Interviewer: What surface does the binder cover on its target, the CHRD domain-containing protein from Aurantiacibacter atlanticus?

Designer: A face made of strands, a short helix and neighbouring loops, with aromatic side chains set among many acidic ones. All structures and outcomes here are computational predictions, judged at the interface, and none is a measurement.

Interviewer: Here is the target: MVLAQPVMAQQSVFIGVPMFSEYVPGNGGQENAAGDFDSEFDSANSRICYYLELNGVRNPIGLAIHRGEEGENGPQVVSLTLPNSPDEETCVTVDGDLIAEMAGARDDFYIIVTTPGNSDGAIRGQLSH

And the starting minibinder, of 80 residues: MKKKKKYRLGKIKRVESPSGQKFIATEEYNKEKGTILLRLDFKNLKTGKLMEVDFERPLDTDFDEAVKEVIEILDRILER

Predicted starting complex, target first:
Amino acid sequence: MVLAQPVMAQQSVFIGVPMFSEYVPGNGGQENAAGDFDSEFDSANSRICYYLELNGVRNPIGLAIHRGEEGENGPQVVSLTLPNSPDEETCVTVDGDLIAEMAGARDDFYIIVTTPGNSDGAIRGQLSH
Amino acid sequence: MKKKKKYRLGKIKRVESPSGQKFIATEEYNKEKGTILLRLDFKNLKTGKLMEVDFERPLDTDFDEAVKEVIEILDRILER
Repeated sequence: MVLAQPVMAQQSVFIGVPMFSEYVPGNGGQENAAGDFDSEFDSANSRICYYLELNGVRNPIGLAIHRGEEGENGPQVVSLTLPNSPDEETCVTVDGDLIAEMAGARDDFYIIVTTPGNSDGAIRGQLSH
Repeated sequence: MKKKKKYRLGKIKRVESPSGQKFIATEEYNKEKGTILLRLDFKNLKTGKLMEVDFERPLDTDFDEAVKEVIEILDRILER
């Protein structure tokens, strides 16, 4: 018997994520900071391409996707490259099965922008948002 | 590739309604339509759920007046 799952993520999924300091658990965010992550999750080509806009985020040093539901902190699953400007599209290679999992279970994953003073994120948003 | 990046961030304002509901109001410019998307993000006080509501507005919209107007409407709806 062969269990065959259709590859549901053969099509790209566009995921837009508003991020706010208020969504970082335990008041861990950077006061008044916000941003938008606008992305295309391309499982078939093992690629996430995105734009990042930041507002009031001081000293950003990292951009990452974590496993975790709203209100919870969890492990990092993807390290993303911080774009050099809000007009720059940036692409990173990510395992296609992981892309499909994230696109199919968006409530279970969140994105953060980290700074030296905000290790759990200066701003945060769930992929489902 | 360009289809997803059709908005550009504008003004952001954090506002508390008369009933104590906290909103984050975001203005986004729609390059293709030449309009503004006014986005309200909040945590519903009754349900605890994170919510988002969007309003499309003309380019000449006064951000502060529009935010005040929509918050009054949303506050009444959410209070029920």

How do they meet?

Designer: The binder's K5, R8 and R14 form salt bridges with target carboxylates, and its L9 makes a backbone hydrogen bond to target E53. Binder I24 and D41 rest against target F20, and binder L50 against target Y23 and E70. Each step is compared with the baseline, the best design so far.

Interviewer: With K4E in the binder, would the complex be more or less stable?

Designer: About equally stable, as predicted. Neither lysine nor glutamate at this loop position keeps contact with the target, which probably explains why reversing the charge matters so little. Binder E52 gains a hydrogen bond to target H129, but the baseline stays.

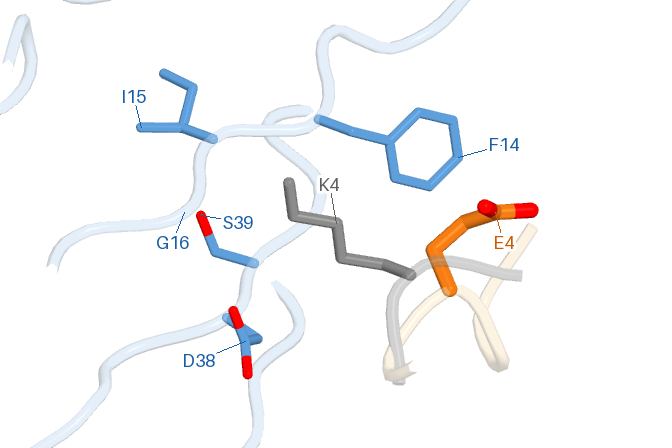
K4E near target F14, D38 and S39, with the old side chain gray, the new one orange and target residues blue. The close-ups each come from a single predicted structure, whose polar contacts are dashed; the text counts only contacts that most of the models share.

Interviewer: Is E28D favourable or unfavourable for binding?

Designer: Unfavourable, in the prediction. E28, on the binder's second strand, lies close to the like charge of target D36. The shorter aspartate only grazes target H129, and the binder shifts position. Leaving a repulsive neighbour might seem helpful, so these contacts don't explain the loss.

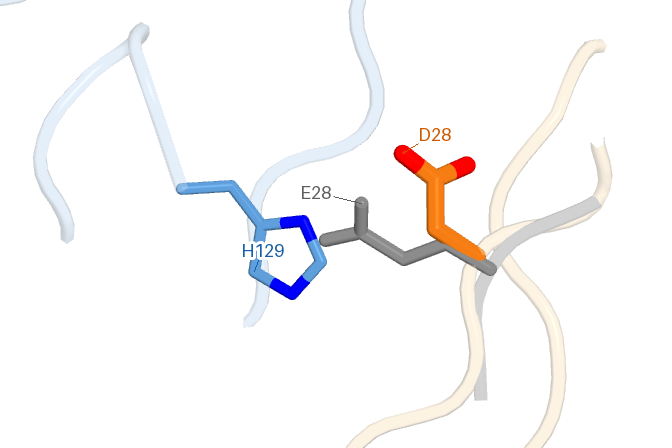
E28D beside target H129.

Interviewer: Hypothetically, would R14Q leave this binder worse at holding the target, or better?

Designer: Far worse, by prediction. R14, on the binder's first strand, forms a salt bridge with target E22, lies against E22 and N32, and hydrogen-bonds to the backbone of N32 and A33. With glutamine, no reliable placement of the binder emerges. Glutamine can donate hydrogen bonds, but presumably lacks the reach and charge needed here.

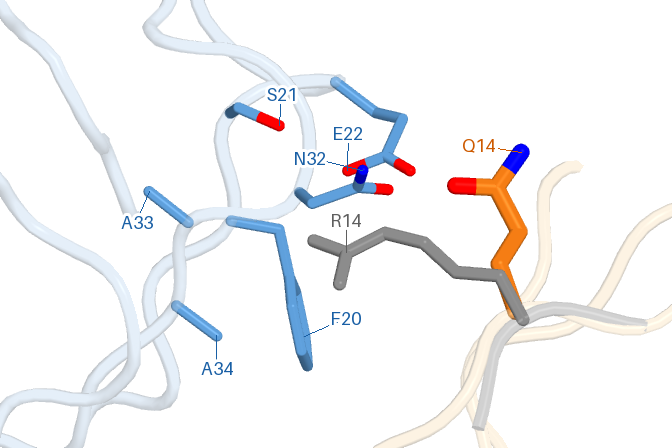
R14Q with target E22, N32 and A33.

Interviewer: Is the R14M variant a stronger or weaker binder than the baseline?

Designer: It is predicted to be much weaker, and its position on the target is uncertain. Methionine is long and flexible but offers neither a charge for target E22 nor side-chain donors for the backbone. That suggests arginine does more than fill space.

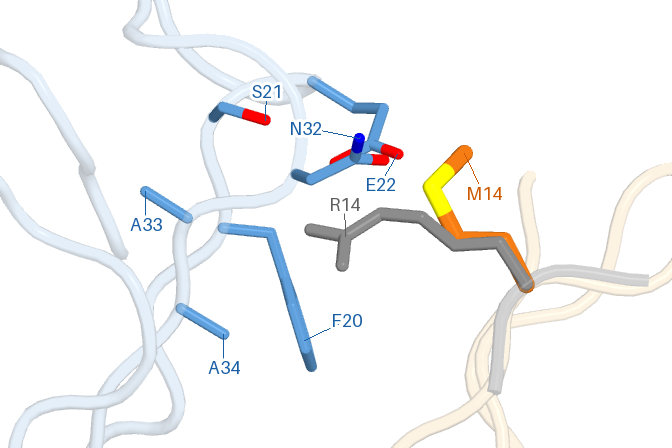
R14M among target E22, N32 and A33.

Interviewer: Does R14W+E28D+R39E give a better or a worse binder?

Designer: A far worse one, computationally, with no trustworthy arrangement of the complex. Tryptophan replaces the arginine that pairs with target E22, the unhelpful E28D returns, and R39, which rests on target P18 from the third strand, turns acidic. Losing R14 could be enough, but the effects can't be separated.

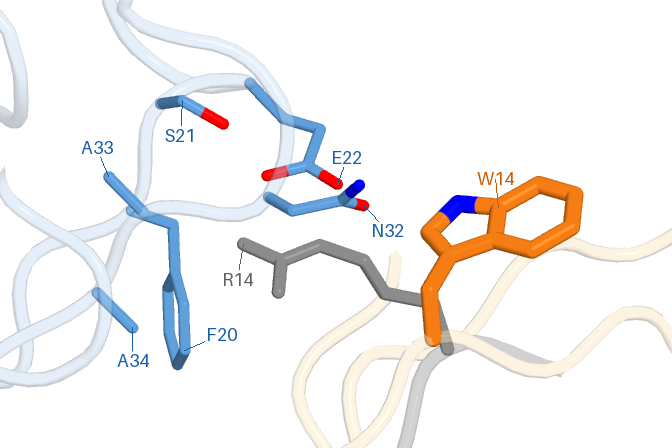
R14W with target F20, E22, N32 and A33.

Interviewer: Would K3F leave the complex more or less stable?

Designer: More stable, as modelled. The lysine, in the binder's N-terminal loop, has no lasting contact with the target. Phenylalanine settles against target F14, D38, S39, E40, C49, Y50 and Y51, with backbone hydrogen bonds to Y51 and E89. The ring probably buries a partly aromatic patch and holds the loop where its backbone can bond. K3F enters the baseline.

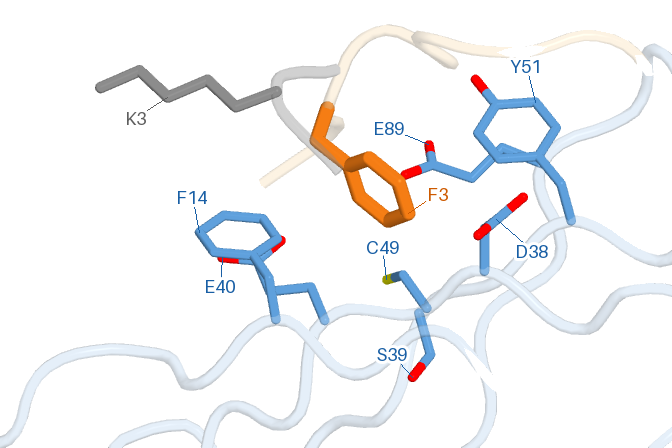
K3F with target F14, C49, Y51 and E89.

Interviewer: Is K2S favourable for binding, or unfavourable?

Designer: It is predicted to be favourable. K2, next to the new phenylalanine, lies against target E89, whereas serine only brushes it. A small residue may let the loop settle more easily, though the contacts give no clear reason. K2S is carried forward too.

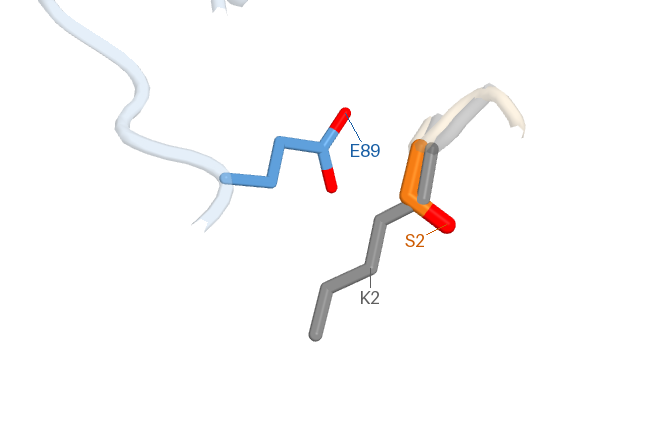
K2S beside target E89.

Interviewer: Would D41A make the design better or worse at binding?

Designer: Worse, the prediction says. D41, on the binder's third strand, rests on target F20, while alanine hardly reaches F20 or Y23. Binder R39 also loses the salt bridge it makes with target D36 in this baseline. Binder T26 gains contact with F20 and binder E52 a hydrogen bond to Y23, apparently without compensating. Alanine may simply be too small.

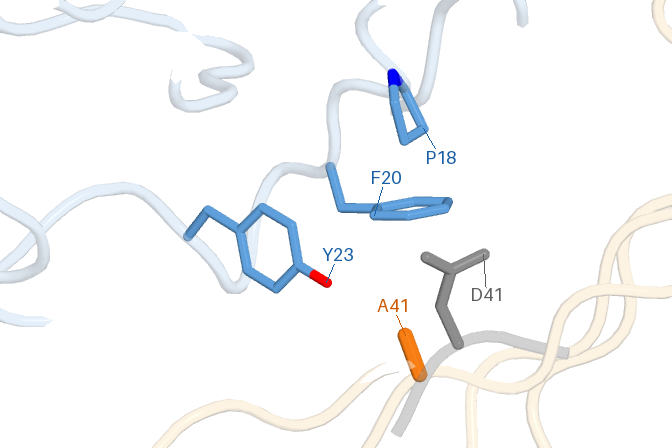
D41A with target P18, F20 and Y23.

Interviewer: Is the E52K variant stronger or weaker than the baseline?

Designer: Much weaker in predicted binding. E52, on the binder's fourth strand, hydrogen-bonds to target H129, while lysine makes only glancing contact with H129 and E70. The binder moves: its F3 loses target F14, S39 and E40, and its Y7 comes to lie on F14, D38 and S39. That disruption may account for much of the loss. Added positive charge need not help, even on an acidic target.

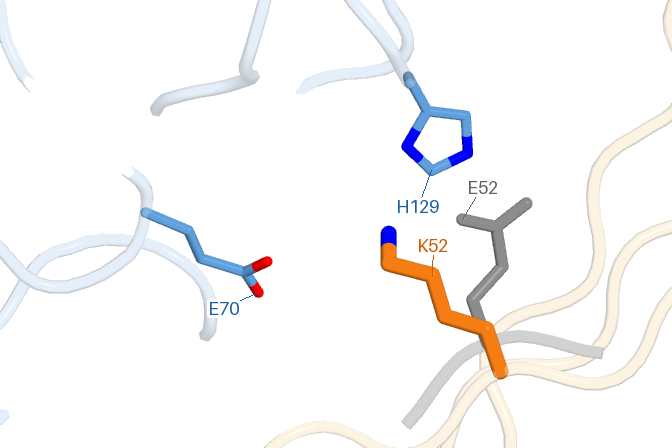
E52K with target E70 and H129.

Interviewer: Does K5P+D41E+E52Q turn it into a better or a worse binder?

Designer: A far worse binder, as computed. In the baseline, the binder's loop residue K5 lies on target Y51 and E53, forms salt bridges with E53 and D87, and hydrogen-bonds to the backbone of P86. Proline touches D38 and Y51 but makes none of those polar links. Binder E41 keeps target F20 and bonds to Y23 and H129, and binder Q52 still bonds to H129. Binder T26 gains F20, while binder R39 loses P18 and D36. I suspect the missing lysine, but no variant isolates it.

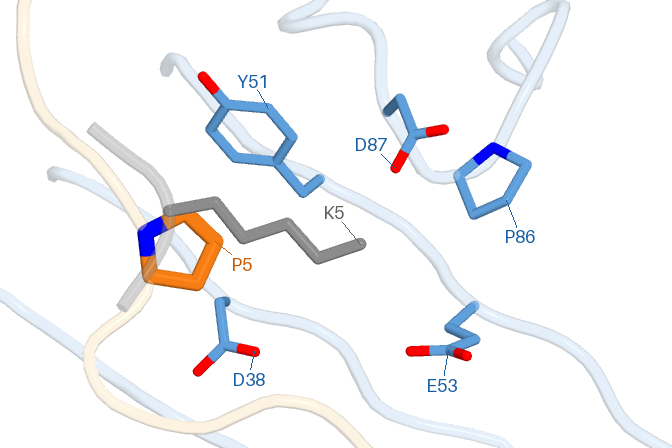
K5P with target Y51, E53, P86 and D87.

Interviewer: With F3L, is the complex more or less stable?

Designer: Less stable, according to the prediction. Leucine keeps the backbone hydrogen bonds and the contacts with target F14, S39, Y50 and Y51, but gives up D38, E40 and C49. A broad, flat ring seems to cover this patch better than a smaller branched chain.

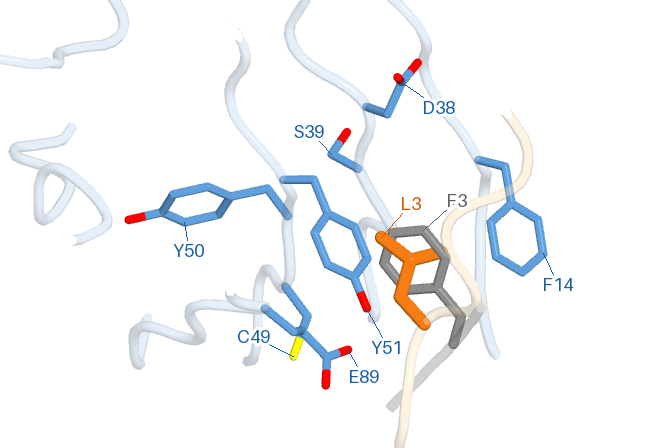
F3L with target F14, D38, C49 and Y51.

Interviewer: Is R14G favourable or unfavourable?

Designer: Strongly unfavourable for predicted binding, with no dependable placement. Glycine has no side chain to pair with target E22 or reach the backbone of N32 and A33, and it may also loosen the binder's strand.

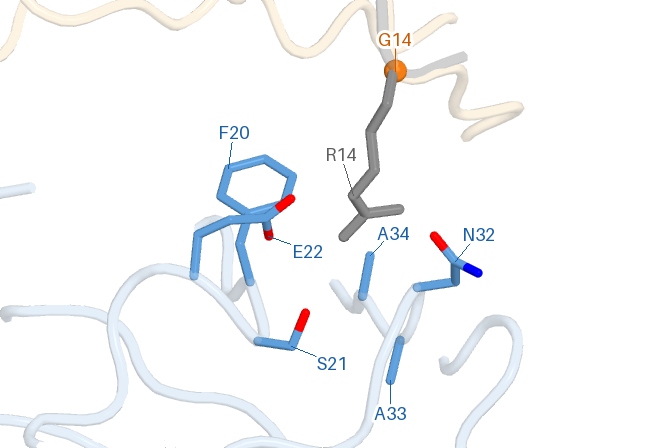
R14G with target E22, N32 and A33.

Interviewer: Suppose the binder carries R8K. Would it do worse against the target, or better?

Designer: Neither, as modelled. R8, on the binder's first strand, forms a salt bridge with target D87. Lysine keeps that and also pairs with target E53, to no clear advantage. Either positive side chain seems to serve, and the baseline keeps arginine.

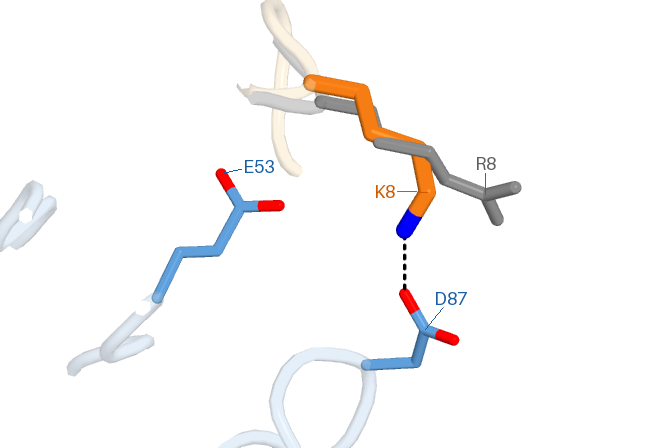
R8K with target E53 and D87.

Interviewer: Is the R14Y variant a stronger or a weaker binder?

Designer: It is expected to be far weaker, and its position is again unresolved. Tyrosine has bulk and a hydroxyl, but no positive charge. As with the other replacements, the likely problem is that it cannot pair with target E22 while also bonding to the backbone of N32 and A33.

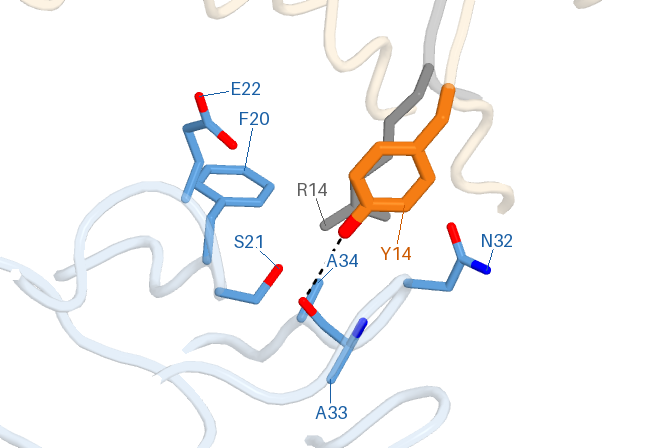
R14Y among target F20, E22, N32 and A33.

Interviewer: Does K5R+R8D+R14Q make a better or a worse binder?

Designer: A much worse one in the prediction, which finds no convincing fit. K5R preserves the charge near target E53 and D87, R8D puts an acid where a salt bridge to D87 was, and R14Q removes the partner of target E22. R14Q is already very damaging alone, so this says little about the other two.

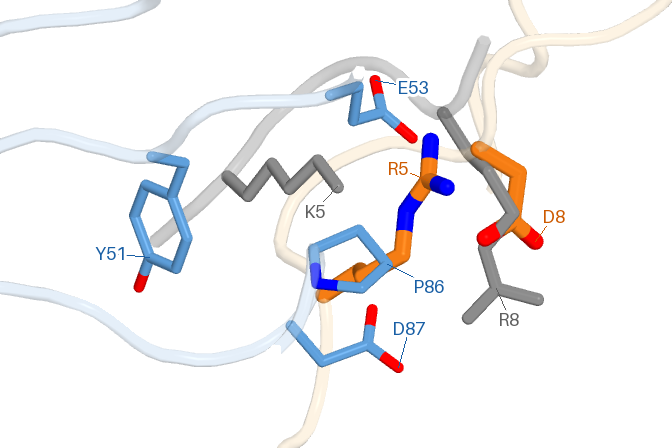
K5R and R8D with target Y51, E53, P86 and D87.

Interviewer: Would F3H+K5E+R14H make the complex more or less stable?

Designer: Far less stable, as computed, and the binder can't be placed with confidence. Position 3 gets a smaller, more polar ring, position 5 an acid where lysine paired with target acids, and position 14 a short, mostly neutral side chain. Each plausibly weakens an attachment point, though their shares are unknown.

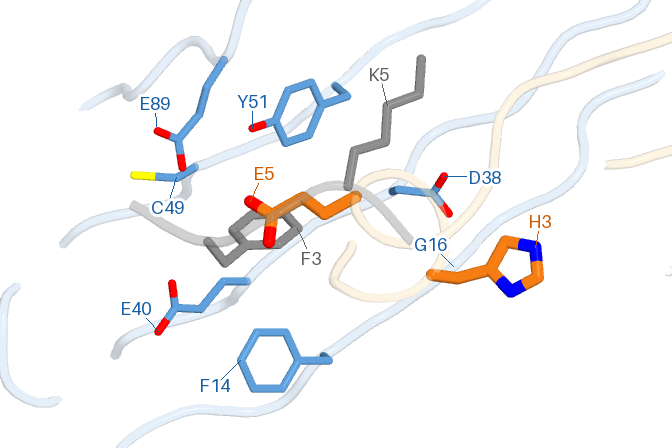
F3H and K5E with target F14, D38, Y51 and E89.

Interviewer: Is R39S+D41N+L59A favourable or unfavourable for binding?

Designer: Favourable, by prediction. Serine gives up R39's contact with target P18 and its salt bridge to D36. Asparagine at 41 stays on target F20, and loop position 59 has no consistent target contact before or after. Binder L9 gains contact with target G35, and binder T26 with F20. Trimming the arginine and neutralizing the aspartate may let the surfaces sit closer, but no single change can take the credit. All three join the baseline.

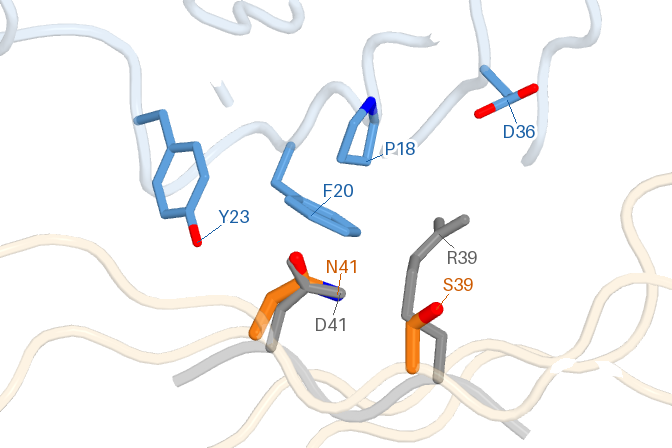
D41N and R39S with target P18, F20, Y23 and D36.

Interviewer: If K4E goes into this baseline, would the design be worse at binding the target, or better?

Designer: Neither, in the prediction. Lysine and glutamate both just skim target Y51, so position 4 still appears indifferent to charge. The lysine stays.

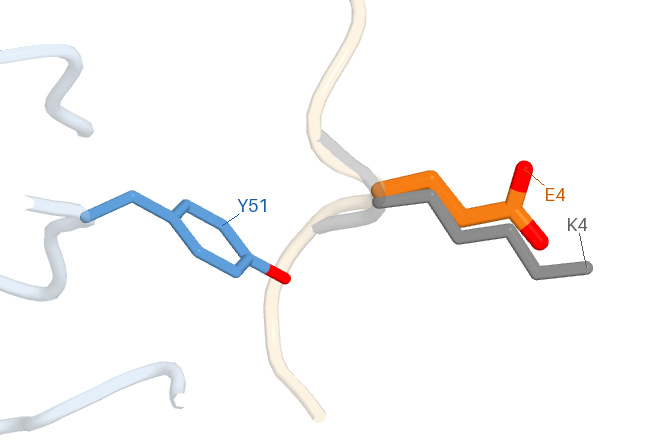
K4E beside target Y51.

Interviewer: Is the K4E+I12V+E28F variant stronger or weaker than the baseline?

Designer: Far weaker in predicted binding, with no reliable arrangement on the target. Valine shortens I12, which rests on target N55 from the binder's first strand, and phenylalanine replaces the acid near target D36 with a bulky ring. K4E is neutral alone, so suspicion falls on the other two, separately or together.

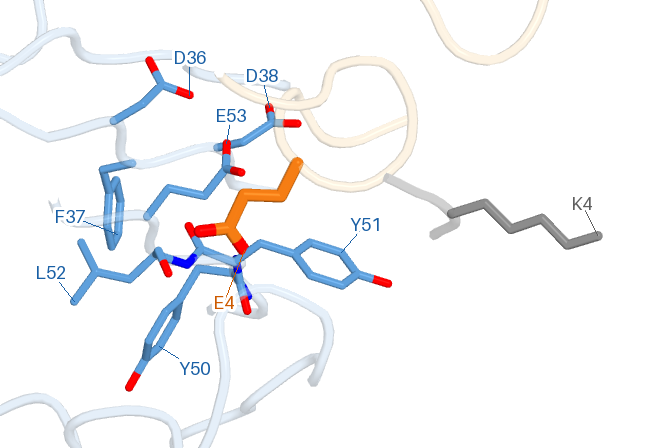
K4E with target D38, Y51 and E53.

Interviewer: Which design comes out best overall?

Designer: The one with K2S+K3F+R39S+D41N+L59A. It is predicted to bind far better than the start, and its interface is modelled with confidence. In that complex, binder S2 also hydrogen-bonds to target E40 and, through backbone, to E89, and rests on C49.

Its sequence is: MSFKKKYRLGKIKRVESPSGQKFIATEEYNKEKGTILLSLNFKNLKTGKLMEVDFERPADTDFDEAVKEVIEILDRILER

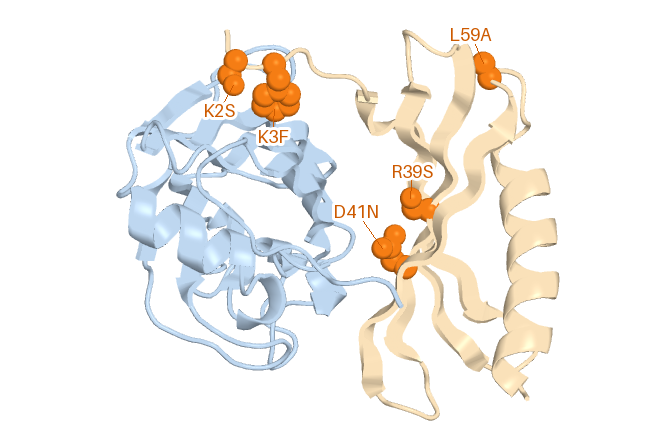
The whole final complex, with the target pale blue, the binder pale orange and side chains that differ from the start as orange spheres.

Interviewer: So what does this target want from a binder?

Designer: The predictions favour arginine at binder position 14, joining target E22 to the backbone of N32 and A33; every variant without it fares far worse. They favour phenylalanine at 3, over leucine or lysine, on the patch around target F14 and Y51, with serine before it at 2. Positive side chains at 5 and 8 suit target E53 and D87. Arginine and lysine both serve at 8, while position 5 is never changed alone.

Binder L9, I12, I24, T26 and L50 supply further packing. Position 41 seems to need enough side chain to rest on target F20, and the best design has asparagine there, together with serine at 39 and alanine at 59. Position 4 tolerates either charge.

The predictions argue against replacing R14, shrinking position 3 to leucine or 41 to alanine, and putting lysine at 52. They also favour leaving binder E28 in place, despite its acidic neighbour on the target, since every variant that replaces it fares worse.